# Substitutions in an antibody Fv modelled against a YCII-related protein

The target was a YCII-related domain-containing protein from Actinomycetes.

Target sequence: MTWFIIDTTYTDDRDLLQATRPAHRDYLRALVDRGVVVGAGPWGDDLGGMFIAAVADRAELDAVLAADPYTTEGVVARQVVREWKPVLGRIAQP

Starting Fv, numbered sequentially along each chain: VH: QVQLQESGPGLVKPSQTLSLTCSFSGFSLKSRSMRVGWIRQPSGKGLEWLAYIFMRPGESYNPSLKSRLTISKDTSKNQVSLKITSVTAADTAVYFCARVFSMYFEYWGQGTLVTVSS VL: DIQMTQSTSSLSASVGDRVTITCRASQRIHILLAWYQQKPGKAVKLLIYYASKLQSGVPSRFSGSGSGTDYTLTISSLQQEDFATYFCQQGGNFTSTFGQGTKLEIK

Computed backbone of the complex, before any changes:
Amino acid sequence: MTWFIIDTTYTDDRDLLQATRPAHRDYLRALVDRGVVVGAGPWGDDLGGMFIAAVADRAELDAVLAADPYTTEGVVARQVVREWKPVLGRIAQP
Amino acid sequence: QVQLQESGPGLVKPSQTLSLTCSFSGFSLKSRSMRVGWIRQPSGKGLEWLAYIFMRPGESYNPSLKSRLTISKDTSKNQVSLKITSVTAADTAVYFCARVFSMYFEYWGQGTLVTVSS
Amino acid sequence: DIQMTQSTSSLSASVGDRVTITCRASQRIHILLAWYQQKPGKAVKLLIYYASKLQSGVPSRFSGSGSGTDYTLTISSLQQEDFATYFCQQGGNFTSTFGQGTKLEIK
Repeated sequence: MTWFIIDTTYTDDRDLLQATRPAHRDYLRALVDRGVVVGAGPWGDDLGGMFIAAVADRAELDAVLAADPYTTEGVVARQVVREWKPVLGRIAQP
Repeated sequence: QVQLQESGPGLVKPSQTLSLTCSFSGFSLKSRSMRVGWIRQPSGKGLEWLAYIFMRPGESYNPSLKSRLTISKDTSKNQVSLKITSVTAADTAVYFCARVFSMYFEYWGQGTLVTVSS
Repeated sequence: DIQMTQSTSSLSASVGDRVTITCRASQRIHILLAWYQQKPGKAVKLLIYYASKLQSGVPSRFSGSGSGTDYTLTISSLQQEDFATYFCQQGGNFTSTFGQGTKLEIK
């Protein structure tokens, strides 16, 4: 199981963002329930968001990202993906 | 209320181009998230996905049929079109359009039968 | 290219039965598994999305489960209106593949 940090920047279309947010949250909630998403939320300025994924590899992550309503509806302007190894803190505990 | 309706020629001769239109209401023409897919079903057989049209990445086609398929949209008419070139009897089917959400077909039209026959 | 297999093409059952329909993917799929119901003369109806999420307006007797390559649709107490053909579908990588369908018939 490999962990990734996904840093998403939204487009400036605030109406589309607000219209899509319920579906995006439904999708992420389903992923949380399946253990795929460890945590998620918007940045404090609401110009983007972040989530942590636990998947087999980058190919599986790319499939998860492609199905996100924010991606399919065109809310995402840019995403940065980095592999992350939790070493310290509560999130690193079994 | 989301509604979709297919319109097609009914009968097409072999080697011709099949043209289909999907008209829809209940989701915004102004939305950049307008997404539609086409699916077909030969008589007594299963469902076969043909194409998606998205804002991003645009069009996606069934790889086995890609060379013969073209999907396009006209946002001013609230319509999506599908063309299949060089048809044969194997293209005889009921053709459905459907609203796509997160890669699944949320709402379907009733379907339109197209027969390819000499 | 992911193939979806519904190994049972036809299934006979009685009203009140618990019915399970299976679907197998040729390789691991993630969450993008949906189930559809088709009746003659009716529009195809989405039942389950994200493998286990019930679509709005679908009776709670329908449920979906599974992960990896093996997925199931369950009808906990079959009703007269549930006799139909059921298809699974995967939607990975901006493509889509359906299973062959399982026709549920009156015993």

Every structure and every effect on binding described here was predicted by computation, not measured.

## 1. Light-chain H30I and I31P

The mutant combining light-chain H30I and I31P scored below the starting Fv, which remained the template. In CDR-L1, His30 lost its hydrogen-bonding ring and Ile31 gave way to proline, which restricts the backbone. Neither Fv could be placed reliably on the target, so no particular contact explained the result.

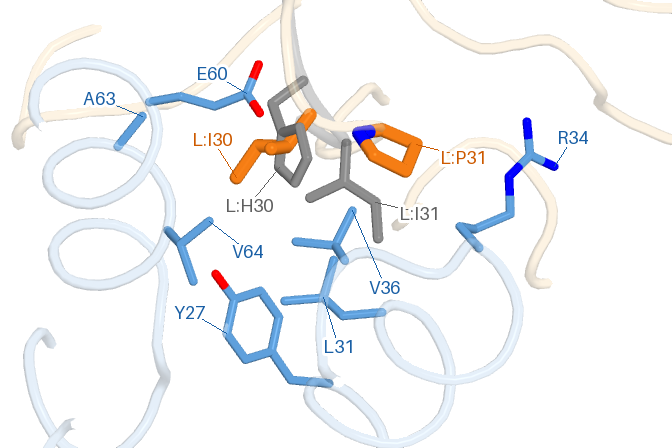
Light-chain H30I and I31P, with old side chains in gray, new ones in orange, and target residues including Tyr27, Arg34, Val36 and Glu60 in blue. Only one of the repeated predictions is pictured each time, with dashes for its possible hydrogen bonds; the text follows the consensus of the predictions, so the two can differ.

## 2. Light-chain Y50M

Light-chain Y50M underperformed the template in silico. Methionine kept a hydrophobic side chain in CDR-L2 but lacked the flat ring and hydroxyl of tyrosine. Either feature may have mattered, although the binding geometry was too uncertain to show how.

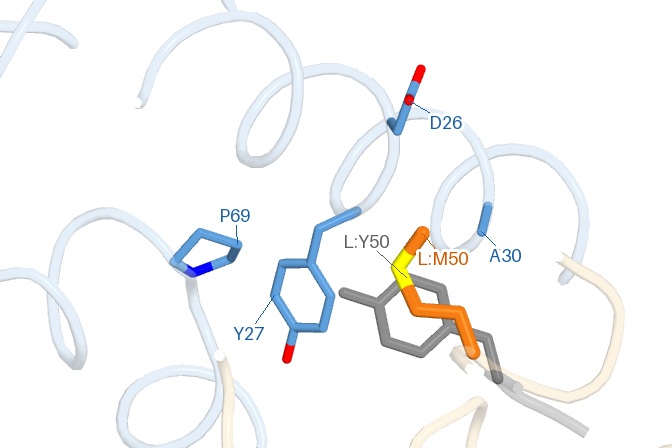
Light-chain Y50M beside target Asp26, Tyr27, Ala30 and Pro69.

## 3. Heavy-chain R35Y and light-chain L32G

Pairing heavy-chain R35Y with light-chain L32G was computed to be unfavorable. An aromatic ring replaced a positive charge in CDR-H1, while glycine removed a hydrophobic side chain from CDR-L1 and may have loosened that loop. There were no dependable contacts to compare, and the two effects could not be separated.

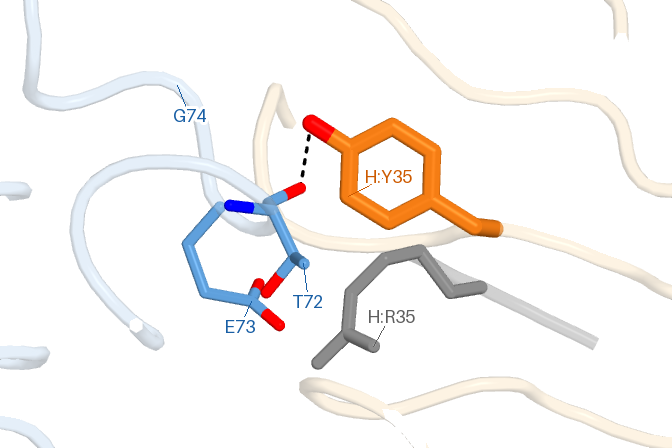
Heavy-chain R35Y with target Thr72, Glu73 and Gly74.

## 4. Light-chain I31L

With light-chain I31L alone, predicted affinity was lower than for the template. Leucine matches isoleucine in size but branches one carbon farther from the backbone. The result suggested that shape mattered at this CDR-L1 position, though the orientation of the Fv was still unresolved.

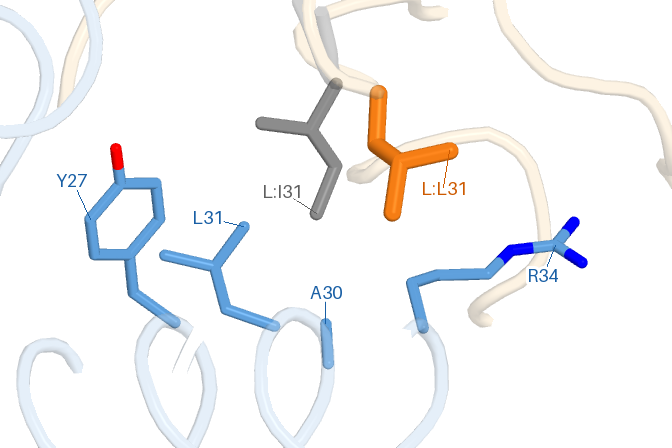
Light-chain I31L near target Tyr27, Ala30, Leu31 and Arg34.

## 5. Light-chain I31T and Y49T

The light-chain double mutant I31T and Y49T scored below the template. Threonine preserved the branching of Ile31 in a smaller, more polar form, and at framework position 49 it replaced an aromatic ring. No trustworthy complex emerged to explain the decline.

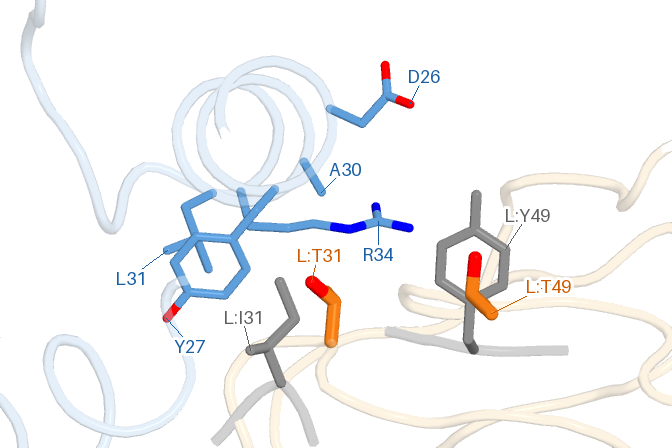
Light-chain I31T and Y49T with target Asp26, Tyr27, Ala30, Leu31 and Arg34.

## 6. Heavy-chain S31T and light-chain F94Y

Heavy-chain S31T together with light-chain F94Y outperformed the template in silico. For the first time, the Fv took up a well-defined position on the target. Light-chain Tyr94, in CDR-L3, rested against target Ala66, whose methyl group offered the ring a small nonpolar surface. Heavy-chain Thr31, in CDR-H1, made no consistent contact.

The added hydroxyl of Tyr94 or the added methyl of Thr31 might have influenced loop shape, but neither substitution was tested alone. Both were carried forward in the new template.

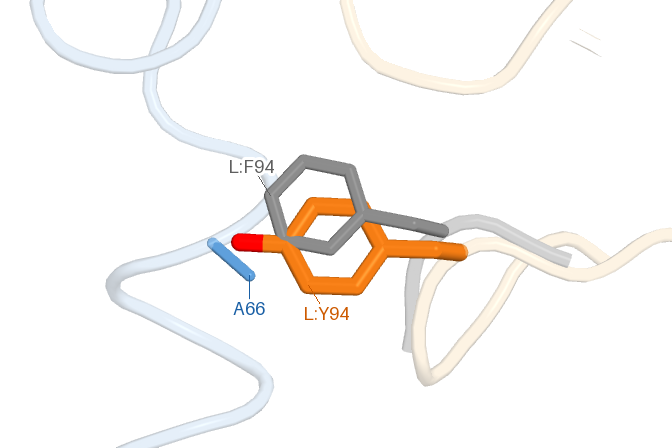
Light-chain F94Y next to target Ala66.

## 7. Light-chain L32V and Y50V

Light-chain L32V and Y50V were jointly computed to be unfavorable. In the template, light-chain Leu32 touched target Ala67, and light-chain Tyr50 lay against Tyr27 and Ala30 on a target helix. The mutant had no reliable binding geometry, perhaps because valine was too short to maintain one or both sets of contacts.

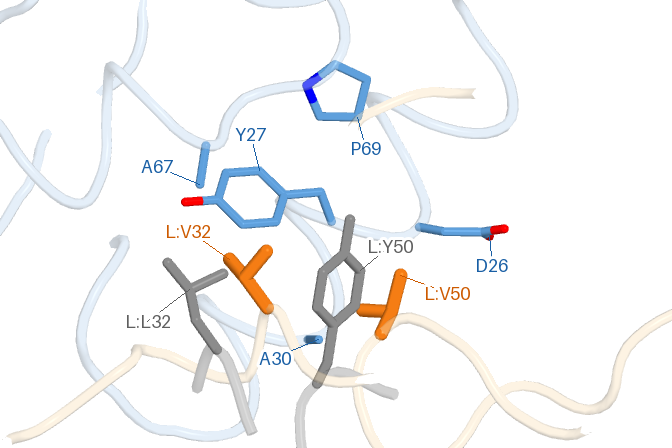
Light-chain L32V and Y50V with target Asp26, Tyr27, Ala30, Ala67 and Pro69.

## 8. Light-chain I31F

Light-chain I31F lowered the predicted affinity. Ile31 had nestled against target Tyr27, Leu31 and Arg34, which offered a ring, an aliphatic side chain and the hydrocarbon stem of arginine. With phenylalanine, the placement of the Fv became uncertain. Taken with I31L, this implied that the site required a particular shape as well as hydrophobicity.

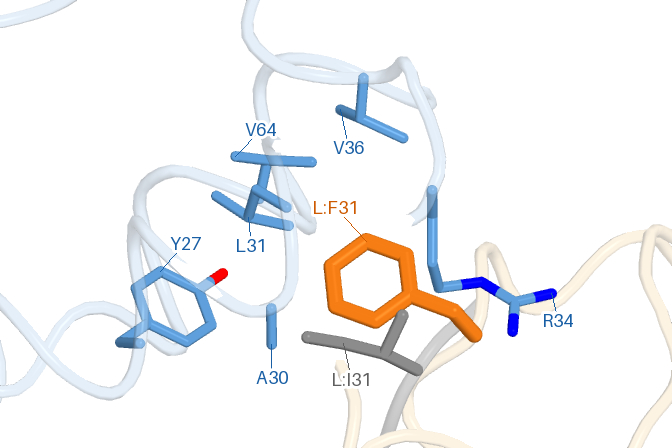
Light-chain I31F among target residues including Tyr27, Leu31, Arg34 and Val64.

## 9. Heavy-chain R35K and light-chain Y49W

The mutant bearing heavy-chain R35K and light-chain Y49W scored far below the template. Heavy-chain Arg35 had contacted target Thr72, and light-chain Tyr49 had formed a hydrogen bond to target Asp26. Lysine kept the charge without the broad guanidinium group, while tryptophan added bulk and removed the hydroxyl. Either could have been costly, but the mutant complex was too poorly defined to tell.

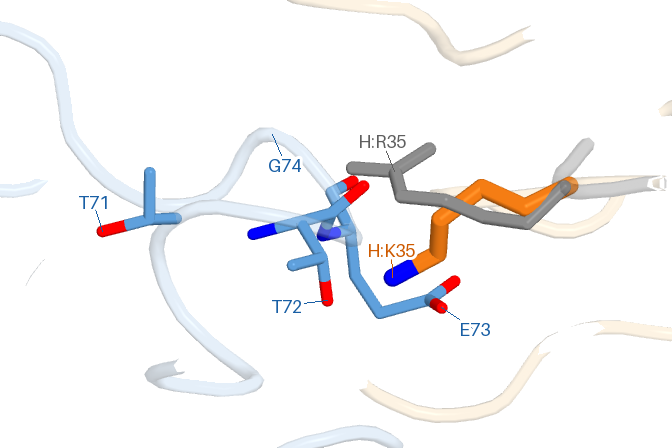
Heavy-chain R35K, with the mutant laid onto the template's pose, near target Thr71, Thr72, Glu73 and Gly74.

## 10. Heavy-chain R32L and light-chain I31E

When heavy-chain R32L was combined with light-chain I31E, predicted affinity was much lower. Heavy-chain Arg32 had only grazed target Leu16, Ala19 and Glu73, whereas light-chain Ile31 had sat against target Tyr27, Leu31 and Arg34. A carboxylate would probably be poorly accommodated on that largely nonpolar patch. However, the mutant adopted no clear orientation, and losing the arginine may also have contributed.

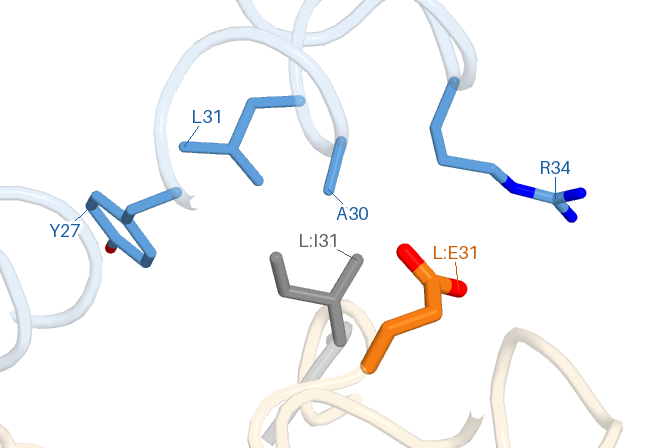
Light-chain I31E beside target Tyr27, Ala30, Leu31 and Arg34.

## 11. Heavy-chain P57I

Heavy-chain P57I outperformed the template in silico by a wide margin. Pro57, in CDR-H2, had made no lasting contact, but Ile57 reached target Thr71. Elsewhere, heavy-chain Arg35 gained packing against target Glu73, and light-chain Leu32 exchanged target Ala67 for Tyr27 and Ala63.

Here the gain belonged to a single substitution. Isoleucine plausibly supplied nonpolar surface to meet the threonine, and removing proline may also have let the loop settle differently. This mutant became the template.

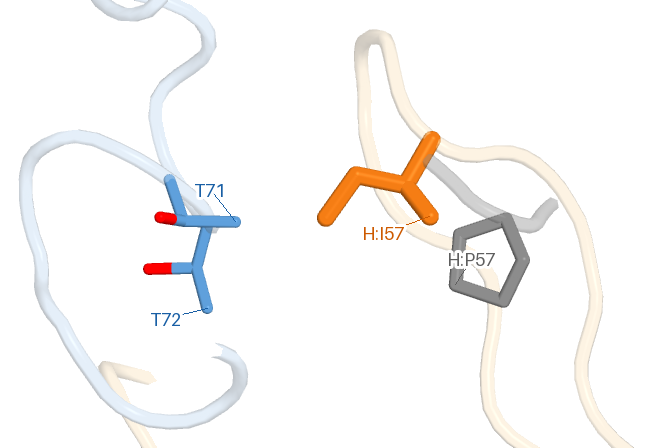
Heavy-chain P57I with target Thr71 and Thr72.

## 12. Heavy-chain S102A and light-chain Y50L

Heavy-chain S102A with light-chain Y50L was computed to be strongly unfavorable. Ser102, in CDR-H3, had made a hydrogen bond to the backbone of target Ala67. Alanine lacked the necessary hydroxyl and touched target Tyr27 instead. Light-chain Leu50 kept the tyrosine's contact with target Ala30 and lost Tyr27, while gaining Leu31 and a backbone hydrogen bond to Arg34.

The Fv also shifted, separating heavy-chain Phe101 from target Glu73, light-chain His30 from target Val36, and light-chain Ile31 from target Tyr27. The new contacts apparently did not compensate for the disturbed arrangement.

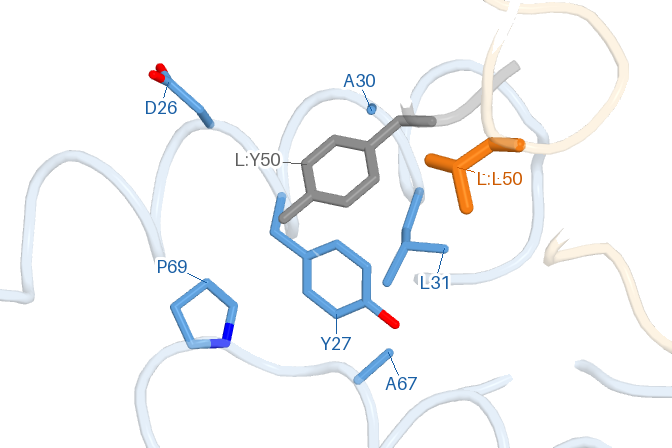
Light-chain Y50L near target residues including Tyr27, Ala30 and Leu31.

## 13. Heavy-chain R32F and S102G

The heavy-chain pair R32F and S102G scored far below the template. In this template, Arg32 formed a salt bridge with target Glu73, which Phe32 traded for a nonpolar contact with target Leu16. Gly102 lost the hydrogen bond to target Ala67 and made no stable contact in its place.

Heavy-chain Phe101 also parted from target Pro69 and Glu73, and heavy-chain Arg56 from target Gly74. One or both polar interactions may therefore have helped to hold the surrounding packing in register.

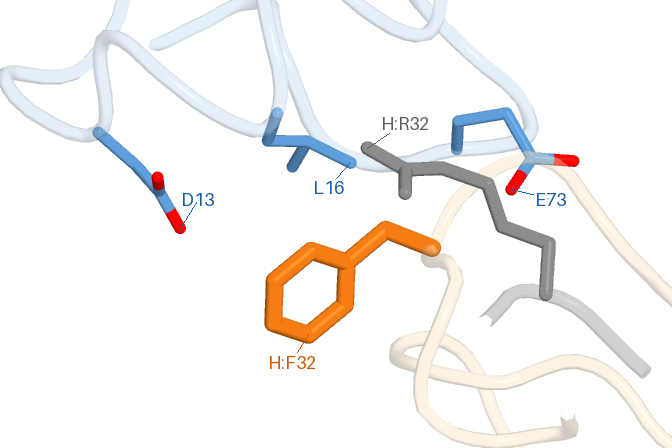
Heavy-chain R32F, with the template laid onto the mutant's pose, near target Asp13, Leu16 and Glu73.

## 14. Heavy-chain R56N and light-chain I31L

Heavy-chain R56N plus light-chain I31L gave a much lower predicted affinity. Heavy-chain Arg56 had reached target Gly74, and light-chain Ile31 had fitted against target Tyr27, Ala30, Leu31 and Arg34. The mutant could not be positioned with confidence. Leucine had already been unfavorable alone, and the shorter, uncharged asparagine may have added a further cost.

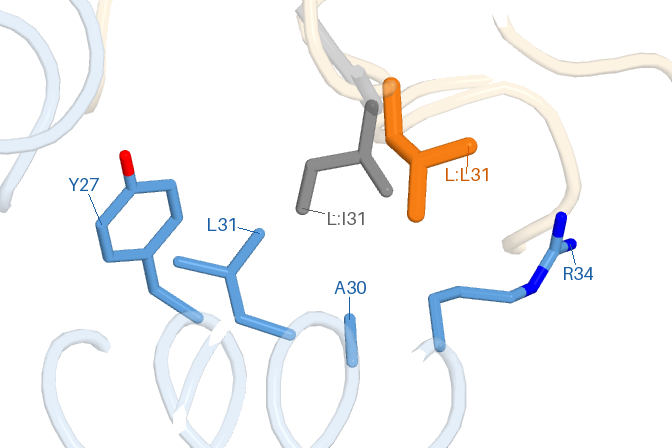
Light-chain I31L with target Tyr27, Ala30, Leu31 and Arg34.

## 15. Heavy-chain S102I and light-chain S52Y

Heavy-chain S102I and light-chain S52Y together greatly underperformed the template in silico. Ile102 replaced the hydrogen bond to the target backbone with packing against Tyr27, Ala67 and Pro69. Light-chain Ser52 had only brushed target Arg34, whereas Tyr52 leaned on it and formed a hydrogen bond to target Asp33.

Meanwhile, heavy-chain Phe101 lost target Glu73, heavy-chain Met103 lost target Ala67, and light-chain Leu32 moved from target Tyr27 to Ala67. The larger side chains seemed to gain contacts at their neighbors' expense. Alanine, glycine and isoleucine all pointed to a role for the Ser102 hydroxyl, although each came with a second substitution.

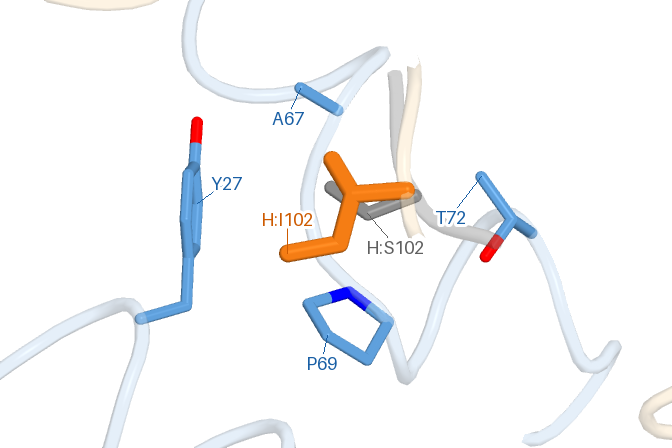
Heavy-chain S102I beside target Tyr27, Ala67, Pro69 and Thr72.

## 16. Heavy-chain R35N and R56K

With heavy-chain R35N and R56K, predicted affinity was higher than for the template. Arg35 had packed against target Glu73 and formed a salt bridge with it, whereas Asn35 made a hydrogen bond to the backbone of target Thr72. Lys56 retained the contact with target Gly74 and added Glu73, which also gained a backbone hydrogen bond from heavy-chain Ser33. Light-chain Tyr49 lost its bond to target Asp26, and light-chain His30 its packing against target Glu60.

The smaller side chains may have allowed a closer fit around target residues 72 to 74, outweighing the lost salt bridge. Their individual contributions were unknown, and both passed into the new template.

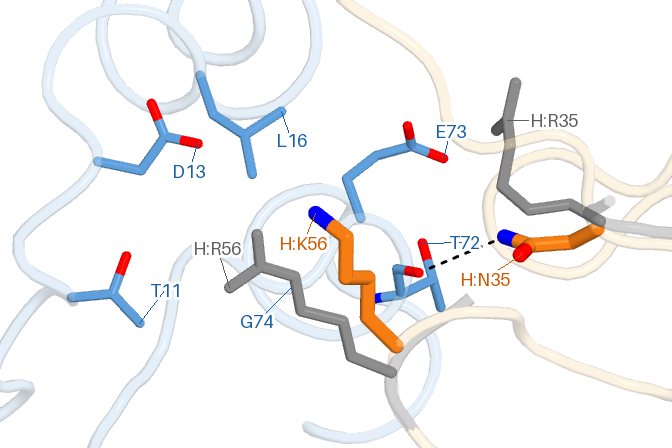
Heavy-chain R35N and R56K with target residues including Thr72, Glu73 and Gly74.

## 17. Heavy-chain I57D

Heavy-chain I57D was computed to be highly unfavorable. Ile57 had rested on target Thr71 and Thr72, but aspartate held no persistent contact. Packing gained by light-chain His30 on target Glu60 and by light-chain Leu32 on target Ala67 did not make up the difference. A short, charged side chain presumably preferred water to the threonine methyl groups, supporting a nonpolar role for position 57.

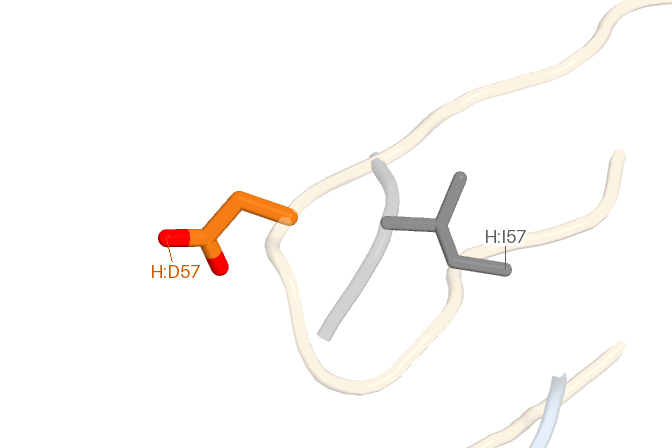
Heavy-chain I57D, with the template laid onto the mutant's pose and no target residue near enough to be drawn.

## 18. Heavy-chain I57H and light-chain I31E

The combination of heavy-chain I57H and light-chain I31E scored below the template. His57, like proline and aspartate, did not engage the target threonines. Light-chain Glu31 stayed against target Arg34 and formed a salt bridge with it, but gave up the contacts of isoleucine with Tyr27, Ala30 and Leu31.

Nearby, light-chain His30 exchanged its contact with target Val36 and its hydrogen bond to Glu60 for packing against Glu60 and a backbone hydrogen bond to Arg34. The new charge pair appeared insufficient to offset the nonpolar packing lost by both chains.

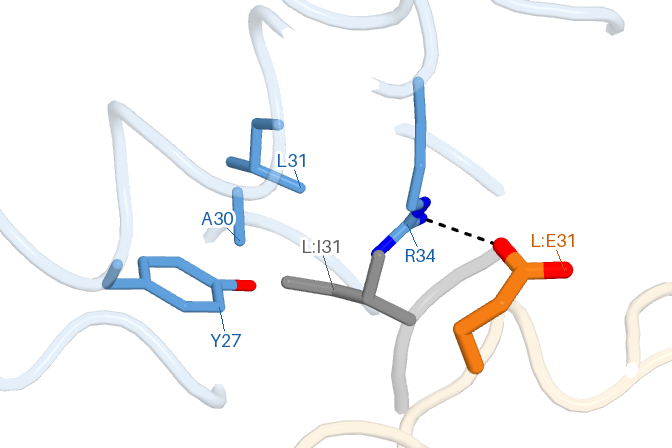
Light-chain I31E near target Tyr27, Ala30, Leu31 and Arg34.

## The preferred design and what the target favored

Mutant 16 was the best design overall, scoring far above the starting Fv with a confidently predicted interface. It carried heavy-chain S31T, R35N, R56K and P57I, and light-chain F94Y.

Final Fv: VH: QVQLQESGPGLVKPSQTLSLTCSFSGFSLKTRSMNVGWIRQPSGKGLEWLAYIFMKIGESYNPSLKSRLTISKDTSKNQVSLKITSVTAADTAVYFCARVFSMYFEYWGQGTLVTVSS VL: DIQMTQSTSSLSASVGDRVTITCRASQRIHILLAWYQQKPGKAVKLLIYYASKLQSGVPSRFSGSGSGTDYTLTISSLQQEDFATYFCQQGGNYTSTFGQGTKLEIK

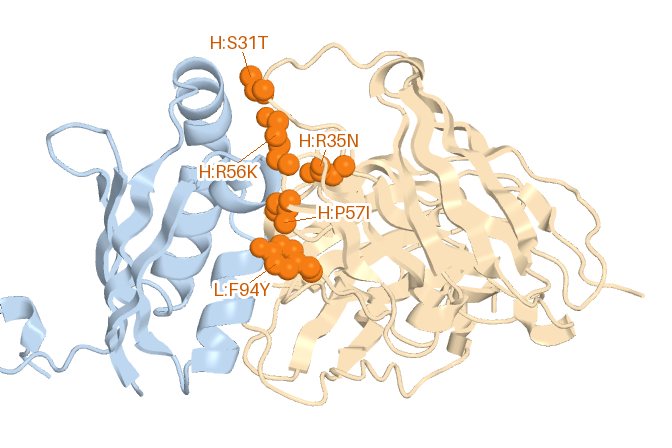
The whole final complex, with the target in pale blue, the Fv in pale orange and the side chains that differ from the start as orange spheres.

On the heavy chain, the predictions most clearly favored a nonpolar side chain at position 57, where isoleucine covered target Thr71 and Thr72. They also favored small polar residues able to bond to the target backbone: Ser102 to Ala67, and Asn35, introduced alongside Lys56, to Thr72. Around these, heavy-chain Ser33 and Lys56 engaged target Glu73, while heavy-chain Phe54, Phe101 and Met103 supplied packing against target Thr72, Pro69 and Ala67, respectively.

On the light chain, the predictions favored isoleucine at position 31 and tyrosine at position 50, both facing the target helix that carries Tyr27 and Ala30. Light-chain Leu32 and Asn93 met target Ala63, and light-chain Tyr94 met target Ala66. Polar support came from light-chain Arg28 and His30 at target Glu60, and from the backbone of light-chain Gly66 at target Arg34.

The predictions argued against proline or polar residues at heavy-chain position 57, against reshaping light-chain Ile31 even to leucine, and against aliphatic replacements for light-chain Tyr50. On the less direct evidence of double mutants, they also favored leaving heavy-chain Arg32 and Ser102 and light-chain Leu32 in place. Added bulk or a new salt bridge brought no net computed benefit in mutants that lost the packing around these positions.